Student: How does a binder grip a surface where greasy isoleucines and valines lie among glutamates and amides? This site belongs to an Echinicola acetyltransferase, N-acetylglutamate synthase.

The target: MNAYDIIIRQAELNDMIKVQQLYVETIQNSCKNDYSEEQIAAWISSVINEARWQQALKEEFFLVAEYDEKIVGFGALKDDNYIDFMYIQHEYQRLGLAERLLKALEHQAKKNHSAEIIADASKTAVPFFEKMGFRMVQENTKVVNGLELVNYRVEKAFLE

The starting minibinder: MSFFDREFRRRFFEILRRLRESGRTELMELFLRLMQSASRSARNDEEKRRLFEEIFDFMEEKLQ

Predicted structure:
């Protein structure tokens, strides 16, 4: 597989179902070492909140990565400084795709004069963000569909 | 109603897992579309729960 063949484009509303499928598959495959099955089930149950997805697709800087007409990753920047989504199909994580998506979101944030970029990262995602120059600044407990999950505020300041 | 109770989450997770493992991508898409359509059309949480349970029954039969 050649990373050169992966196309990053802005998402459209009709991408929603495929993005939702990838959301579920990625969480089910990638997070078992860090979260219980019950916590994962609560997390993926959020996938059916159509209004949440429609709002994100309409209002955020929302990118999808395509290989061979298949969506293999997506990322979204809310308010020009908050990473709302960052999901990569497991098989594509070795190809630098997460870094490509993150750099595109960082570029958008810098282009719009944000001083920093932030995320609330899952336990699973923290190592990636730290590798990309983010610092963990706070542990949070969030309620997701009736269950408490721990995530972590990570931040990266842009130098001017 | 406890809409996202343990039994709901268990059935939802298991159906999604079986759909993913089966490779039946179009059936996964149908499932998600049915769930969202039921959520839009239900008048209250009790009706929404009943509609979801019907969709679960249908999917569990298709996956046998």
């Amino acid at each position: 597989m050649n990373a050169y063949d992966i196309i990053i484009r802005q998402a459209e509303l009709n991408d929603m179902i495929k993005v939702q499928q990838l959301y579920v598959e990625t969480i089910q495959n990638s997070c078992k070492n860090d979260y219980s099955e019950e916590q994962i089930a609560a997390w993926i149950s959020s996938v059916i909140n159509e209004a949440r997805w429609q709002q994100a697709l309409k209002e955020e800087f929302f990118l999808v990565a395509e290989y061979d007409e298949k969506i293999v990753g997506f990322g979204a920047l809310k308010d020009d400084n908050y990473i709302d989504f960052m999901y990569i199909q497991h098989e594509y994580q070795r190809l630098g795709l997460a870094e490509r998506l993150l750099k595109a979101l960082e570029h958008q944030a810098k282009k719009n004069h944000s001083a920093e970029i932030i995320a609330d990262a899952s336990k699973t995602a923290v190592p990636f963000f730290e590798k990309m120059g983010f610092r963990m600044v706070q542990e949070n407990t969030k309620v997701v569909n009736g269950l408490e999950l721990v995530n972590y505020r990570v931040e990266k300041a842009f130098l001017e | 109603m406890s809409f996202f109770d343990r039994e709901f989450r268990r059935r939802f997770f298991e159906i999604l897992r079986r759909l993913r493992e089966s490779g039946r991508t179009e059936l996964m898409e149908l499932f998600l579309r049915l769930m969202q359509s039921a959520s839009r059309s239900a008048r209250n949480d009790e009706e929404k729960r009943r509609l979801f349970e019907e969709i679960f029954d249908f999917m569990e039969e298709k996956l046998q």

Tutor: It has to cover the nonpolar patches while accommodating their polar neighbours. All structures and outcomes here come from computation, not experiment. Each step mutates the template, the best design so far.

Student: Take S2D+F3L. Neither binder residue has a steady target contact.

Tutor: That is a predicted gain, and becomes the template. The new side chains make no steady contact either, though binder F4 now reaches target I48. Any benefit may be indirect.

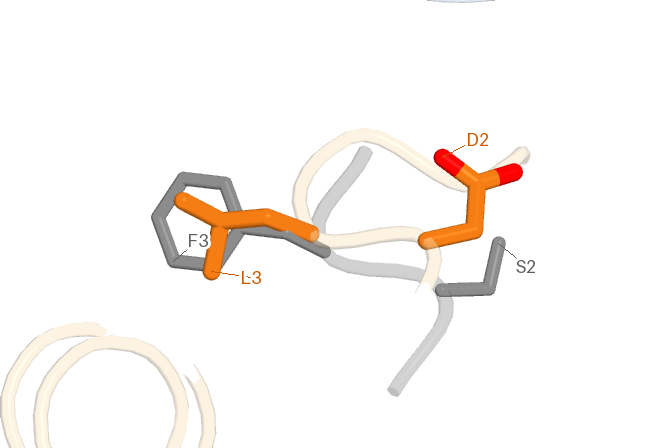
S2D+F3L, with old side chains gray and new ones orange; target residues, blue in close-ups, are too distant to appear. In every panel, a dashed line is a polar contact in that particular model; the description keeps to bonds found in a majority of the models.

Student: What about R6P+E29Q? R6 forms a salt bridge with target E38, and E29 rests on target I17.

Tutor: A large predicted loss. Q29 keeps I17 and hydrogen-bonds to target Q21, but P6 gives up the salt bridge. Proline may also disturb the helix, though neither mutation is tested alone.

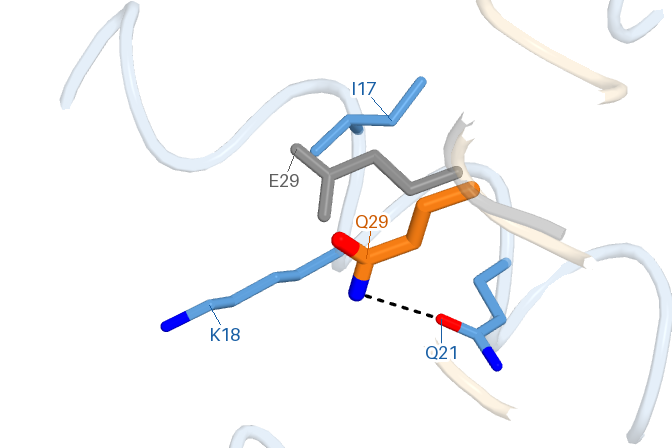
E29Q beside target I17, K18 and Q21.

Student: And F13V+R17F+R40K? F13 covers target Q28, E37, I40, A41 and I44, R17 grazes Q28, and R40 pairs with target E50.

Tutor: It comes out far behind in the prediction. V13 reaches only A41, F17 still just grazes Q28, and K40 loses the salt bridge. Reduced packing and charge pairing could both contribute.

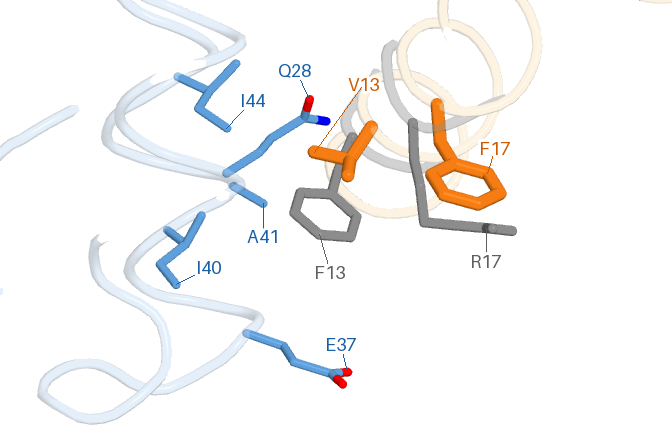
F13V+R17F with target Q28, E37, I40, A41 and I44.

Student: R9Y? The arginine pairs with target E38, lies against A41 and A42, and hydrogen-bonds to the N145 backbone.

Tutor: This is a much poorer predicted binder. Tyrosine adds packing against target S45, N145 and L147 but loses the salt bridge, while binder F4 and F13 shed contacts. The ring may crowd its neighbours.

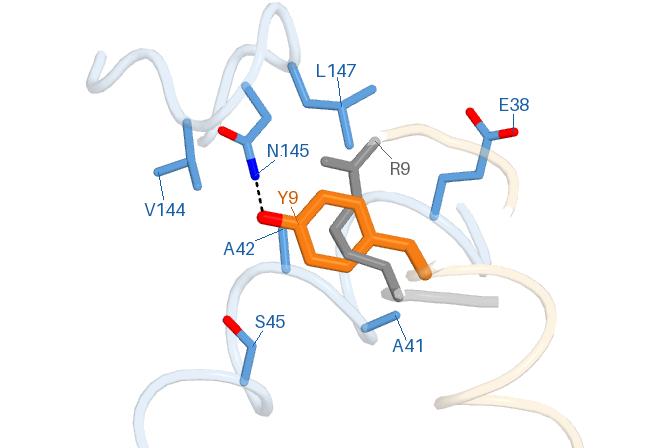
R9Y among target E38, A41, A42, S45, V144, N145 and L147.

Student: How about F13Y+R17K? F13 still spans the patch around target I40, and R17 skims Q28.

Tutor: The pair comes out ahead in the prediction and is carried forward. Y13 preserves that packing and adds a backbone hydrogen bond with target Q28, while K17 remains peripheral. The bond may help, but the mutations aren't separated.

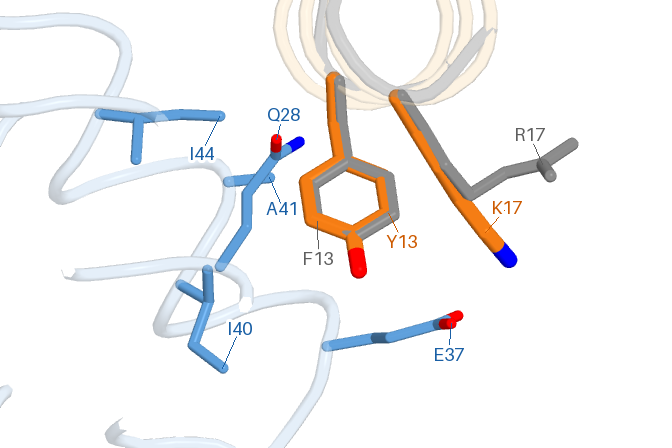
F13Y+R17K near target Q28, E37, I40, A41 and I44.

Student: M28F? The binder's methionine leans on target Q21.

Tutor: The prediction is about level, so the template stays. Phenylalanine also leans on Q21, with contacts gained and lost elsewhere. Either side chain seems adequate.

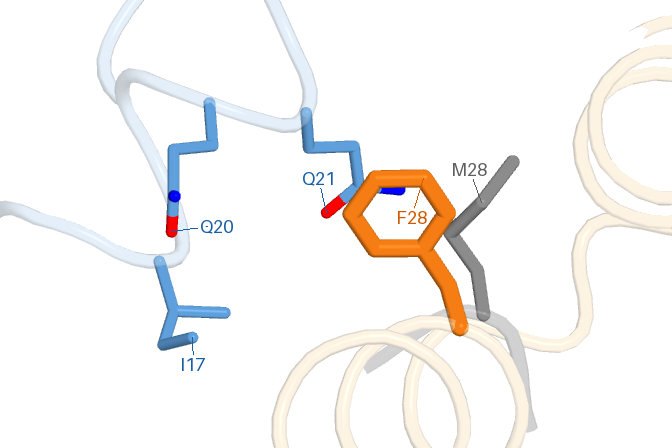
M28F beside target I17, Q20 and Q21.

Student: Y13E? The tyrosine covers that patch from target Q28 to I44.

Tutor: A predicted loss. Glutamate hydrogen-bonds to Q28 and touches A41, but leaves target I40 and I44. Giving up the ring's nonpolar coverage probably costs more than the bonding returns.

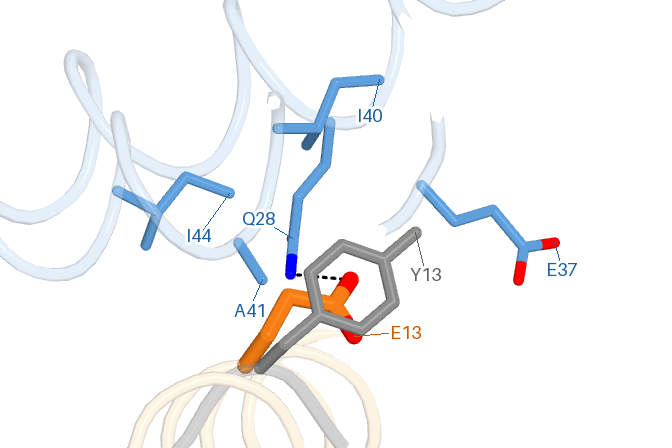
Y13E facing target Q28, E37, I40, A41 and I44.

Student: What of R10M+Y13E+Q36M? R10 has no steady contact, Y13 is as before, and Q36 hydrogen-bonds to target Q20 and touches E50.

Tutor: This is a better predicted binder, and the new template. M10 lies against target E37 and E38, and M36 against Q20, I48 and E50. E13 bonds to Q28 but sits near the like-charged E37. Since Y13E alone is unfavorable, the methionines presumably compensate, individually or together.

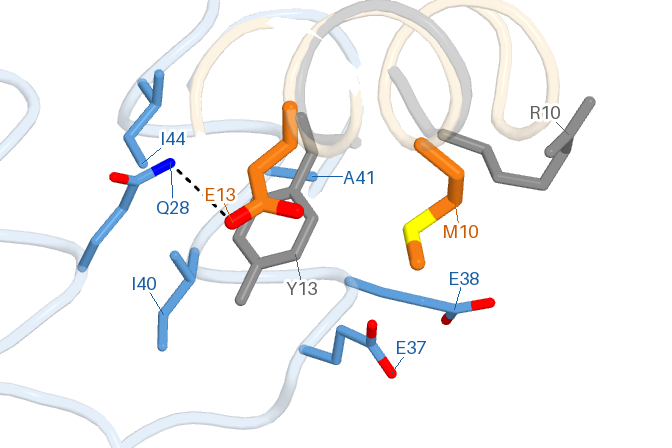
Y13E+R10M with target Q28, E37, E38, I40, A41 and I44.

Student: R6Q+F12K+E13H? R6 pairs with target E38, F12 sits on S45, V47 and I48, and E13 bonds to Q28.

Tutor: The predicted loss is large. The binder adopts a different pose, with no steady contact from the mutated residues. Putting lysine on a greasy patch is a plausible cause, as is removing the salt bridge.

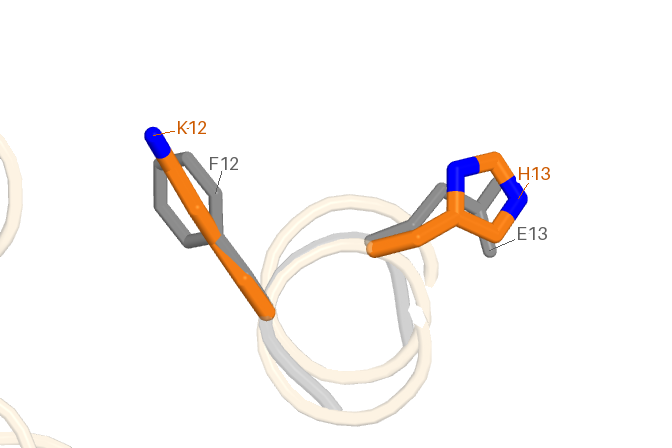
F12K+E13H, with the old binder overlaid on the new pose and no target residue near enough to draw.

Student: M10R+E13F+R50E? M10 touches target E37 and E38, E13 touches Q28 and A41, and binder R50 has no steady partner.

Tutor: Essentially no predicted change, so the template stands. F13 recovers the broad patch, while R10 and binder E50 hold no steady contact. Packing gained at position 13 may offset packing lost at 10.

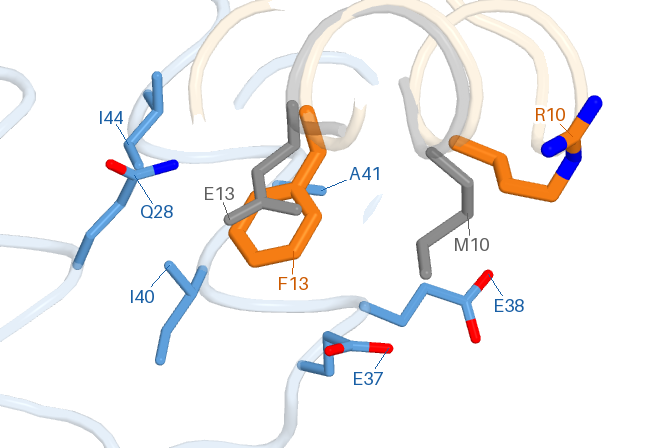
E13F+M10R near target Q28, E37, E38, I40, A41 and I44.

Student: R9A? In this template, R9 touches target A41 and A42 and bonds to the N145 backbone, without its earlier salt bridge.

Tutor: It comes out ahead in the prediction and is kept. Alanine touches only A41, but binder R6 takes over bonding to the N145 backbone. Binder D2 and L3 reach target N145 and S45 as F4 withdraws. A small residue seems to let its neighbours settle, which fits tyrosine's result.

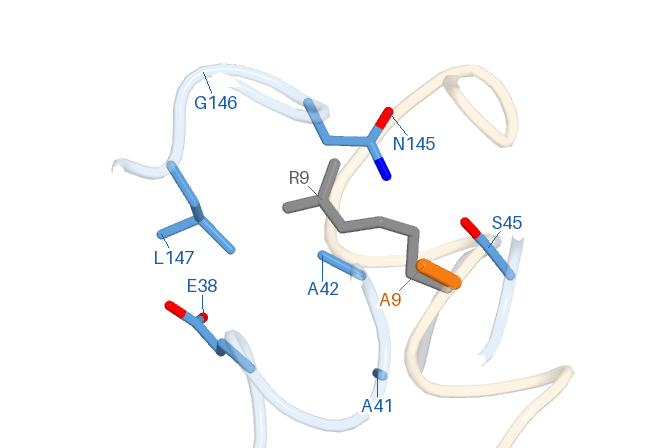
R9A among target E38, A41, A42, S45, N145, G146 and L147.

Student: D5A? That aspartate only brushes target N145.

Tutor: A much poorer predicted binder, in another pose, with no steady contact from A5. So faint an original contact doesn't explain this. Aspartate might stabilize the start of the binder's first helix.

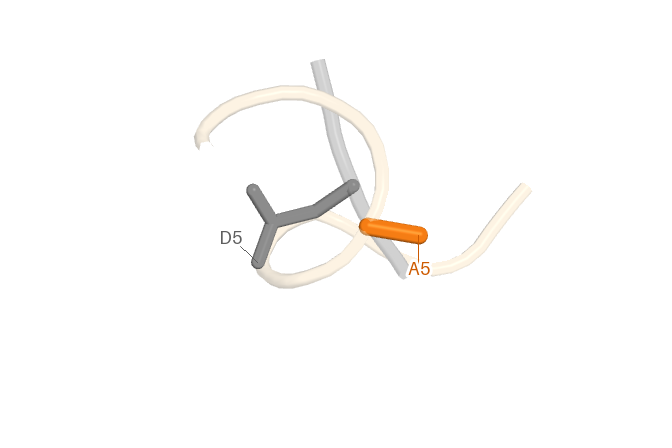
D5A, with the old binder superimposed on the new pose and no target residue within drawing range.

Student: T25D? The threonine hardly reaches target Q21.

Tutor: The prediction calls it roughly even, and T25 stays. D25 makes a backbone hydrogen bond with Q21, while binder L32 loses target I17, perhaps an even trade.

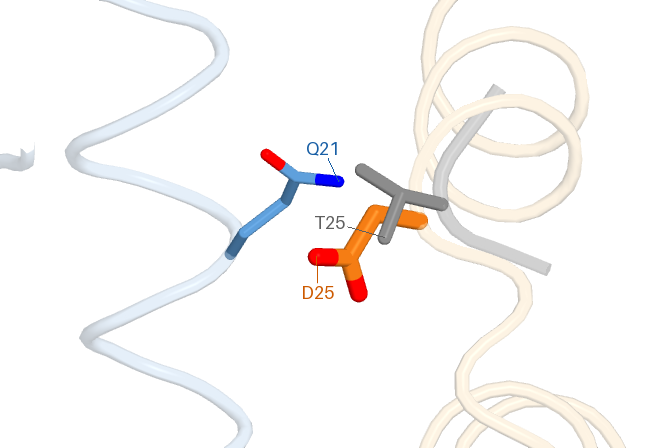
T25D next to target Q21.

Student: E14L+L16S? E14 has no steady partner, and L16 rests on target V24.

Tutor: It falls far behind in the prediction. The pose changes, and neither new residue holds a contact. Serine probably cannot replace leucine's nonpolar cover of V24, though E14L may share responsibility.

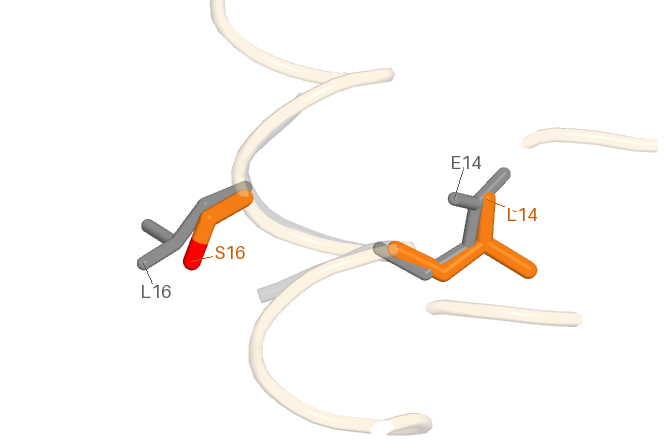
L16S+E14L, with the old binder laid over the new pose and no target residue close enough to show.

Student: F4M+T25D+S39V? F4 grazes target N145, T25 grazes Q21, and S39 has no steady contact.

Tutor: A large predicted loss, again with a changed pose and no steady contacts from the new residues. T25D alone is neutral, which points toward the other mutations or the combination. The contacts don't reveal why.

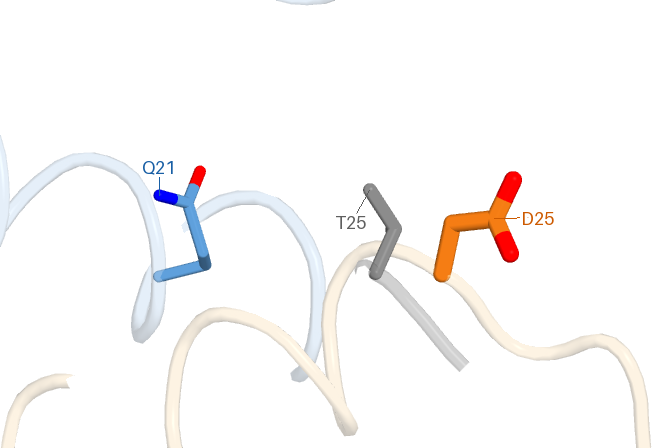
T25D with target Q21.

Student: D5S+T25V+F52Y? D5 and T25 skim target N145 and Q21, and F52 meets target I48.

Tutor: The prediction hardly moves, and the template is retained. Each replacement keeps its predecessor's contact. Serine, like aspartate, can cap a helix, which might explain why it is tolerated here when alanine isn't.

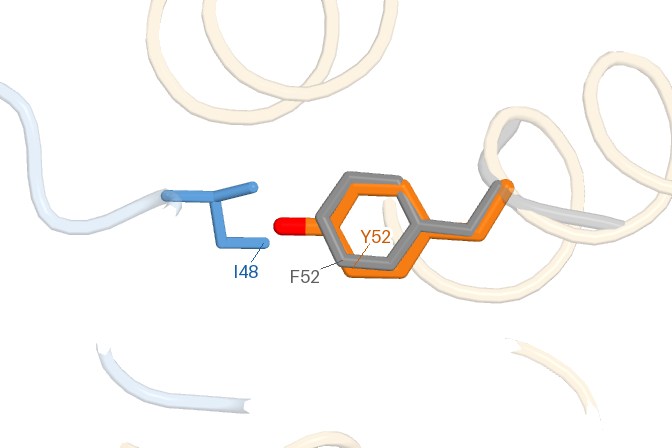
F52Y against target I48.

Student: Which design is best overall?

Tutor: The one carrying S2D+F3L+R9A+R10M+F13E+R17K+Q36M. It is a far better predicted binder than the start, with a confidently modelled interface.

Its sequence: MDLFDREFAMRFEEILKRLRESGRTELMELFLRLMMSASRSARNDEEKRRLFEEIFDFMEEKLQ

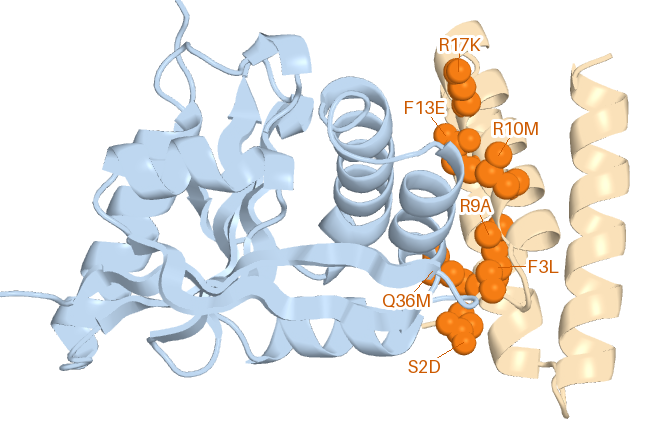
The final complex, target pale blue and binder pale orange, with side chains that differ from the start as orange spheres.

Student: So what does this target want?

Tutor: The predictions favor nonpolar cover at binder positions 12, 35, 36 and 52 around target I48, and leucine at 16 against V24. They favor arginines at 6 and 40 for target E38 and E50, though much of this evidence comes from combined mutations. Position 9 does best small. Position 13 suits an aromatic ring, with glutamate workable alongside methionines at 10 and 36. Positions 25 and 28 tolerate some variety.

They disfavor tyrosine at 9, alanine at 5, and combinations that remove those salt bridges or put polar side chains at 12 or 16.